The target was indole-3-glycerol phosphate synthase from Prochlorococcus marinus.

Target sequence: MEIRRRPPNPKVKVANLEYAIPHEESEPRNILEKIVWEKDREVELARHRLPLPKLIAKIEKLSDTKNFLQTLKDSVTSPAVIAEIKKASPSRGLIREDFKPGDIAIAYQKGGATCLSVLTDKTFFQGGFDVLADVRKIIDIPLLCKDFILHPYQIYQARASGADAILLIAAILSDQDLMYLNKIALSLGLSILVEVHDAAELNRVLRLGGFPLIGINNRDLKTFETDLTTTCKVATECSNLLKEQDVLLVSESGIFTREDLQKVASFGASAVLIGESLMRQKDLTNALKELIG

Starting minibinder: MNKQKLINALQEILYHAKKGFVDSVYLVRDPKVDPEDDDIVLALTAGNDPTGDPFFIATYFSSLTDEEIAENSTKITIEEARKLLEELEKQ

All structures and outcomes below were computed from models of the binding interface, not measured.

## Variant 1

Swapped into the starting design, which served as the first template, N8->R/H16->D/F61->P was predicted to impair binding severely. Binder R8 formed a salt bridge with target E44, but P61 lost the phenylalanine's contact with that residue, and the binder shifted. Binder H16 had rested against target P152, Y156 and I184 while hydrogen-bonding to Y156 and Y180. Aspartate kept the hydrogen bonds but packed only against Y180, suggesting that a short, charged side chain suited this largely nonpolar patch poorly.

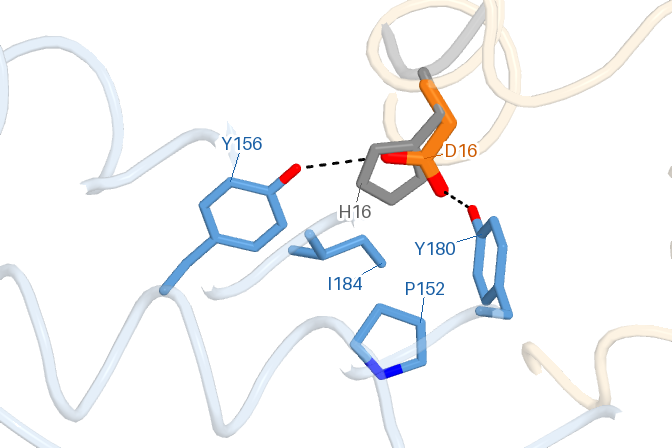
Binder H16->D, with the old side chain in gray, the new one in orange, and target P152, Y156, Y180 and I184 in blue. Here and below, any dashes link polar atoms that lie close in one sampled model; the text follows the consensus of the predictions, so the two can differ.

## Variant 2

Introducing L42->V/L44->A/I57->V raised the predicted affinity, and this variant became the template. Binder positions 42 and 44 had no consistent target contact before or after, and V57 lay against target Y180 as isoleucine had. The gains appeared on the binder's first helix, where E12 reached target Y153 and Y15 reached target L52. Smaller side chains in the strands may have let that helix settle differently, though no single mutation could be credited.

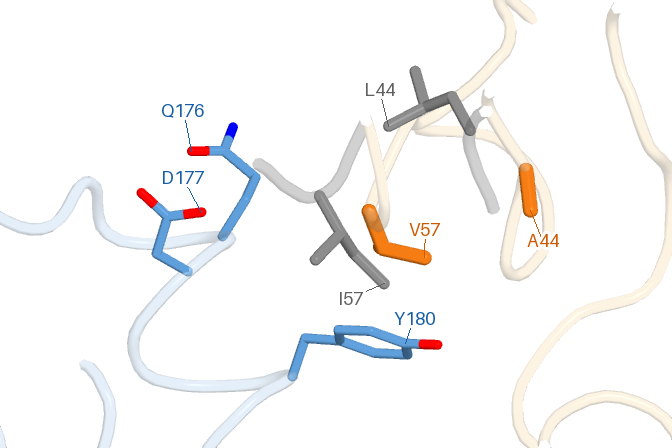
Binder I57->V and L44->A, with target Q176, D177 and Y180.

## Variant 3

The K5->M/N8->H/Y15->P variant was predicted to be a much weaker binder than the template. It could not be placed reliably on the target, so its new contacts were unknown. In the template, binder K5 touched target E44, N8 made only glancing contacts, and Y15 covered target L52, I56 and Y156. Proline removed that aromatic ring and, lacking a backbone amide hydrogen, may also have disrupted the helix.

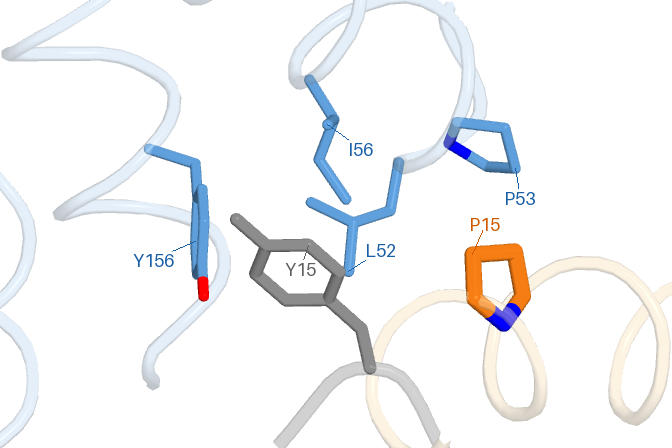
Binder Y15->P, with target L52, P53, I56 and Y156.

## Variant 4

In the template, E12->R/F21->M/F56->A/S62->E sharply impaired modelled binding and left no dependable pose. Binder E12 had formed a salt bridge with target R47, so arginine plausibly turned attraction into repulsion. The binder also lost the F21 ring that had lain against target K183, I184 and S187, whereas its F56 and S62 had only grazed the target.

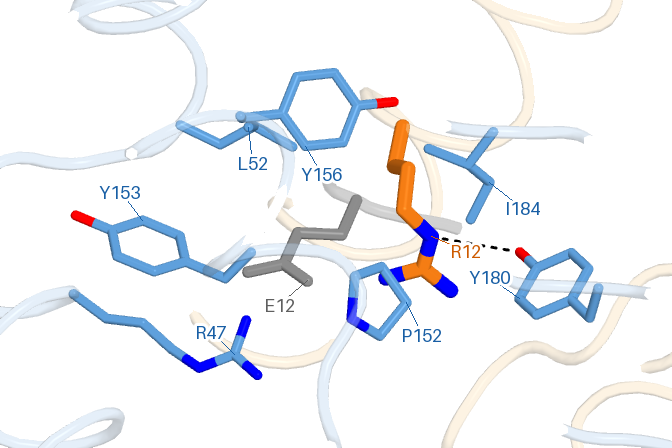
Binder E12->R, with target residues including R47, L52 and Y153.

## Variant 5

Introducing E12->P/F55->V/S62->R greatly lowered the computed affinity, and the binder's placement became uncertain. Proline removed the charge that paired with target R47 and put a helix breaker in the binder's first helix. Valine at binder position 55 also offered less surface than the phenylalanine that had met target Q176 and M179. Either loss could have contributed.

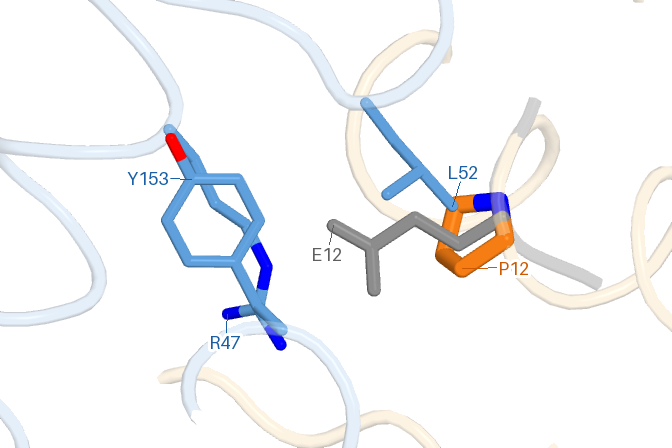
Binder E12->P, laid onto the template's pose, with target R47, L52 and Y153.

## Variant 6

The N8->K/H16->E/F61->V/S62->N variant was expected to bind far more weakly than the template, and no trustworthy pose emerged. Binder F61 had contacted target R6, D40 and E44, while N8 and S62 had been marginal. As in variant 1, an acid replaced binder H16 beside target P152, Y156 and I184. The cost of partly burying a carboxylate would fit both results, although neither variant isolated it.

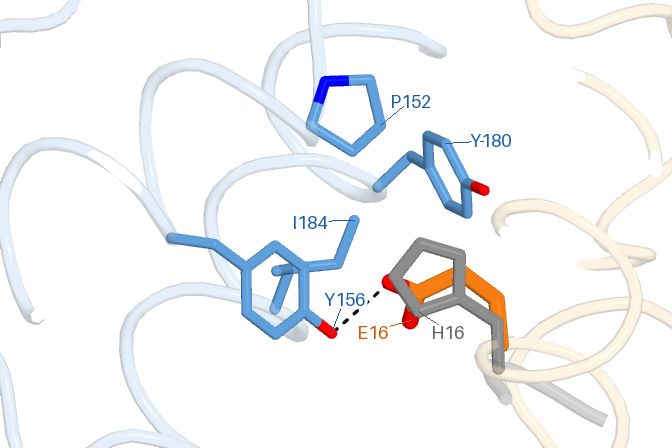
Binder H16->E, with target P152, Y156, Y180 and I184.

## Variant 7

Swapped into the template, E12->Q/F21->W/D37->N strongly impaired predicted binding. Binder Q12 lay against target L52 and P152 but had no salt bridge to R47. W21 kept the phenylalanine's partners, and N37 loosened a contact with target K13. The binder moved, separating its Y15, H16 and V22 from packing partners L52, Y156 and Y180 on the target, respectively. Because glutamine is close to glutamate in size, the missing charge was a plausible cause.

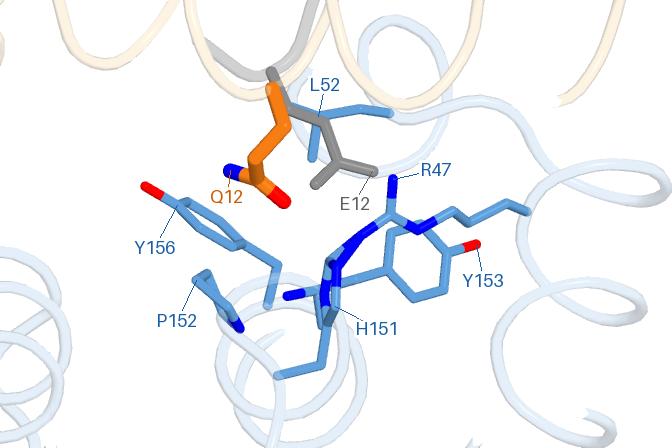
Binder E12->Q, with target residues including R47, L52, P152 and Y153.

## Variant 8

Introducing E12->H/Y15->L/F21->V/F56->Y cut the predicted affinity steeply, and the binding geometry could not be established. Besides losing the acid facing target R47, the binder traded two interface rings, Y15 and F21, for smaller aliphatic groups. These remained hydrophobic but probably could not cover the same surface around target I56 and I184.

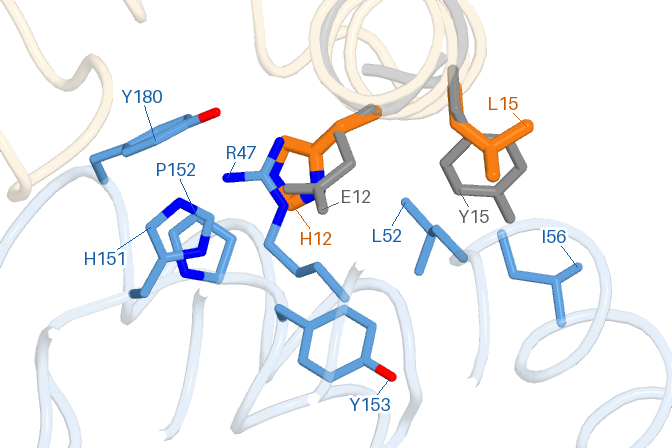
Binder E12->H and Y15->L, with target residues including R47, L52, I56 and Y153.

## Variant 9

The Q4->V/F55->Q/F61->P variant was a stronger predicted binder than the template and replaced it. Binder V4 still met target H48, Q55 kept target Q176 but lost M179, and P61 only brushed target R6. Elsewhere, binder N8 gained a hydrogen bond to the backbone of target R47, V57 reached target Q176, and Y60 reached target H151. These additions may have outweighed the packing lost at binder E12 and Y15, and the E12 salt bridge survived. F61->P had also appeared in variant 1, a reminder that a poor combination need not condemn each mutation in it.

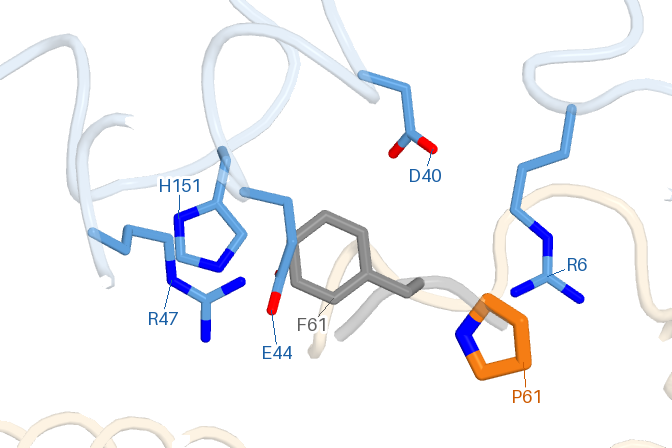
Binder F61->P, with target R6, D40, E44, R47 and H151.

## Variant 10

Placed in the new template, E12->K/V33->A/Y60->R badly impaired computed binding and gave no reliable pose. Lysine, like arginine earlier, put a positive charge where the binder had faced target R47. The binder also lost Y60, which had hydrogen-bonded to target D40 and leaned on H151. Binder V33 had no stable contact to lose.

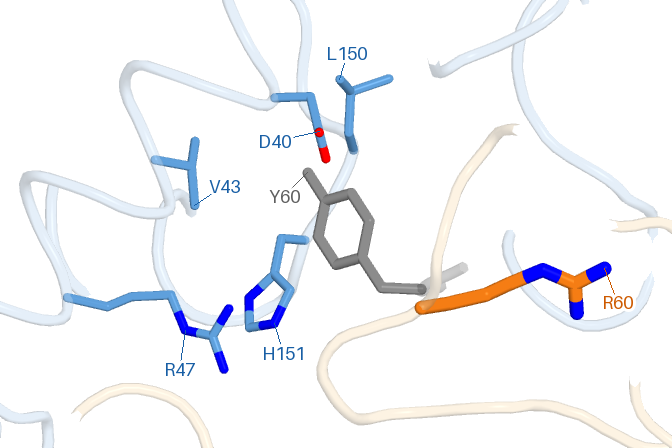
Binder Y60->R, laid onto the template's pose, with target residues including D40, R47 and H151.

## Variant 11

Introducing K5->R/E12->Q/V57->T/S63->R lowered the modelled affinity by a wide margin. Binder R5 gained a salt bridge with target E44 and R63 touched target P10, while T57 kept target Y180 but lost Q176. At target R47, binder Q12 offered a neutral hydrogen bond in place of the salt bridge, and binder N8 exchanged its hydrogen bond for packing. A new ion pair elsewhere apparently did not compensate for these changes.

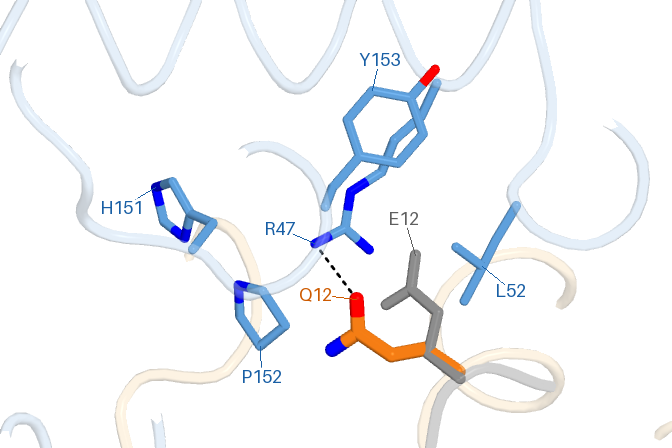
Binder E12->Q, with target R47, L52, H151, P152 and Y153.

## Variant 12

The K5->H/Q11->V/K32->F variant was predicted to bind much more weakly than the template. Binder H5 hydrogen-bonded to target E44, V11 stayed against target P53, and F32 settled on target P10. The pose shifted, and binder N8 lost its hydrogen bond to the backbone of target R47, but the contacts did not readily explain so large a drop.

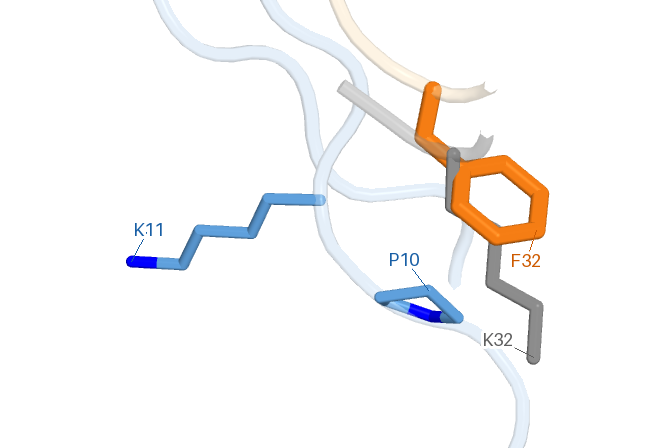
Binder K32->F, with the old binder laid onto the new pose, beside target P10 and K11.

## Variant 13

Swapped into the template, N8->Y/V41->I/D53->E/Q55->F boosted predicted binding, and all four mutations were carried forward. Where asparagine had bonded to the backbone of target R47, binder Y8 spread across target R47, H48 and P51 and hydrogen-bonded to H48. The restored F55 met target Q176, while binder I41 and E53 made no lasting contact. As the pose adjusted, binder P50 gained target L208, though V57 lost target Q176 and Y60 lost target H151. Tyrosine's broad ring and capacity for hydrogen bonding offered a likely explanation, but it was not tested alone.

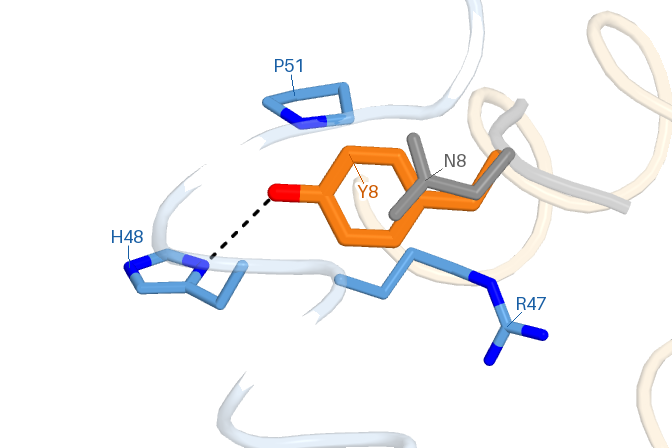
Binder N8->Y, with target R47, H48 and P51.

## Variant 14

Introducing E12->A/N48->I/V57->Y greatly reduced the expected affinity and left the pose unresolved. Alanine could not reproduce binder E12's salt bridge with target R47 and offered less surface to L52. Tyrosine at binder position 57 may also have crowded target Y180, where valine had fitted. Binder N48 had only skimmed target M179.

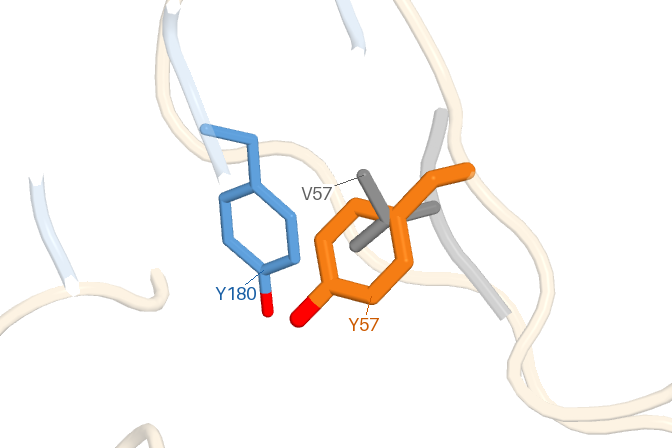
Binder V57->Y, laid onto the template's pose, with target Y180.

## The resulting design

Variant 13 was the best design overall, with far better predicted binding than the start and a confidently modelled interface. It carried Q4->V/N8->Y/V41->I/L42->V/L44->A/D53->E/I57->V/F61->P.

Final sequence: MNKVKLIYALQEILYHAKKGFVDSVYLVRDPKVDPEDDDIIVAATAGNDPTGEPFFVATYPSSLTDEEIAENSTKITIEEARKLLEELEKQ

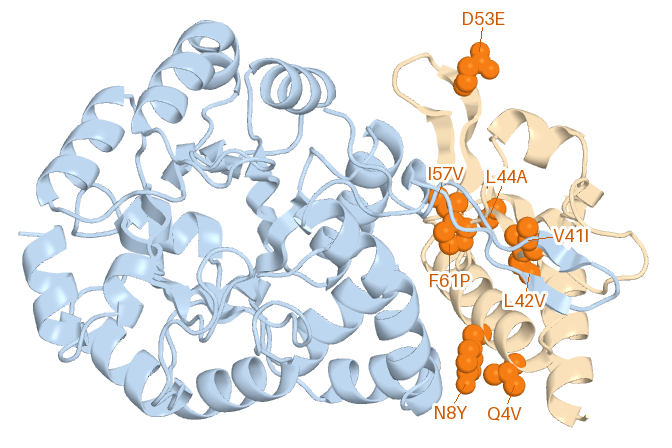
The final complex, with the target in pale blue, the binder in pale orange, and side chains that differ from the start as orange spheres.

## What the predictions favored

The predictions favored a binder whose first helix carried much of the interface. Glutamate at position 12 paired with target R47, and every variant that replaced it fared far worse, although always alongside other mutations. The best design surrounded it with ring-bearing side chains: Y8 against target R47, H48 and P51, Y15 against target I56 and Y156, and H16 hydrogen-bonded to target Y156 and Y180.

Beyond the helix, the favored binder placed F21 against target K183, I184 and S187, and gathered the small nonpolar V22, A46 and V57 around target Y180. Binder positions 55 and 61 were more permissive, with improved designs carrying phenylalanine or glutamine at the first and phenylalanine or proline at the second.

The modelled results argued against neutral or positive residues at binder position 12, acids at 16, prolines within the first helix and, more tentatively, smaller side chains at 15 and 21 or a bulky one at 57. New salt bridges to target E44 did not rescue variants that disturbed the central contacts.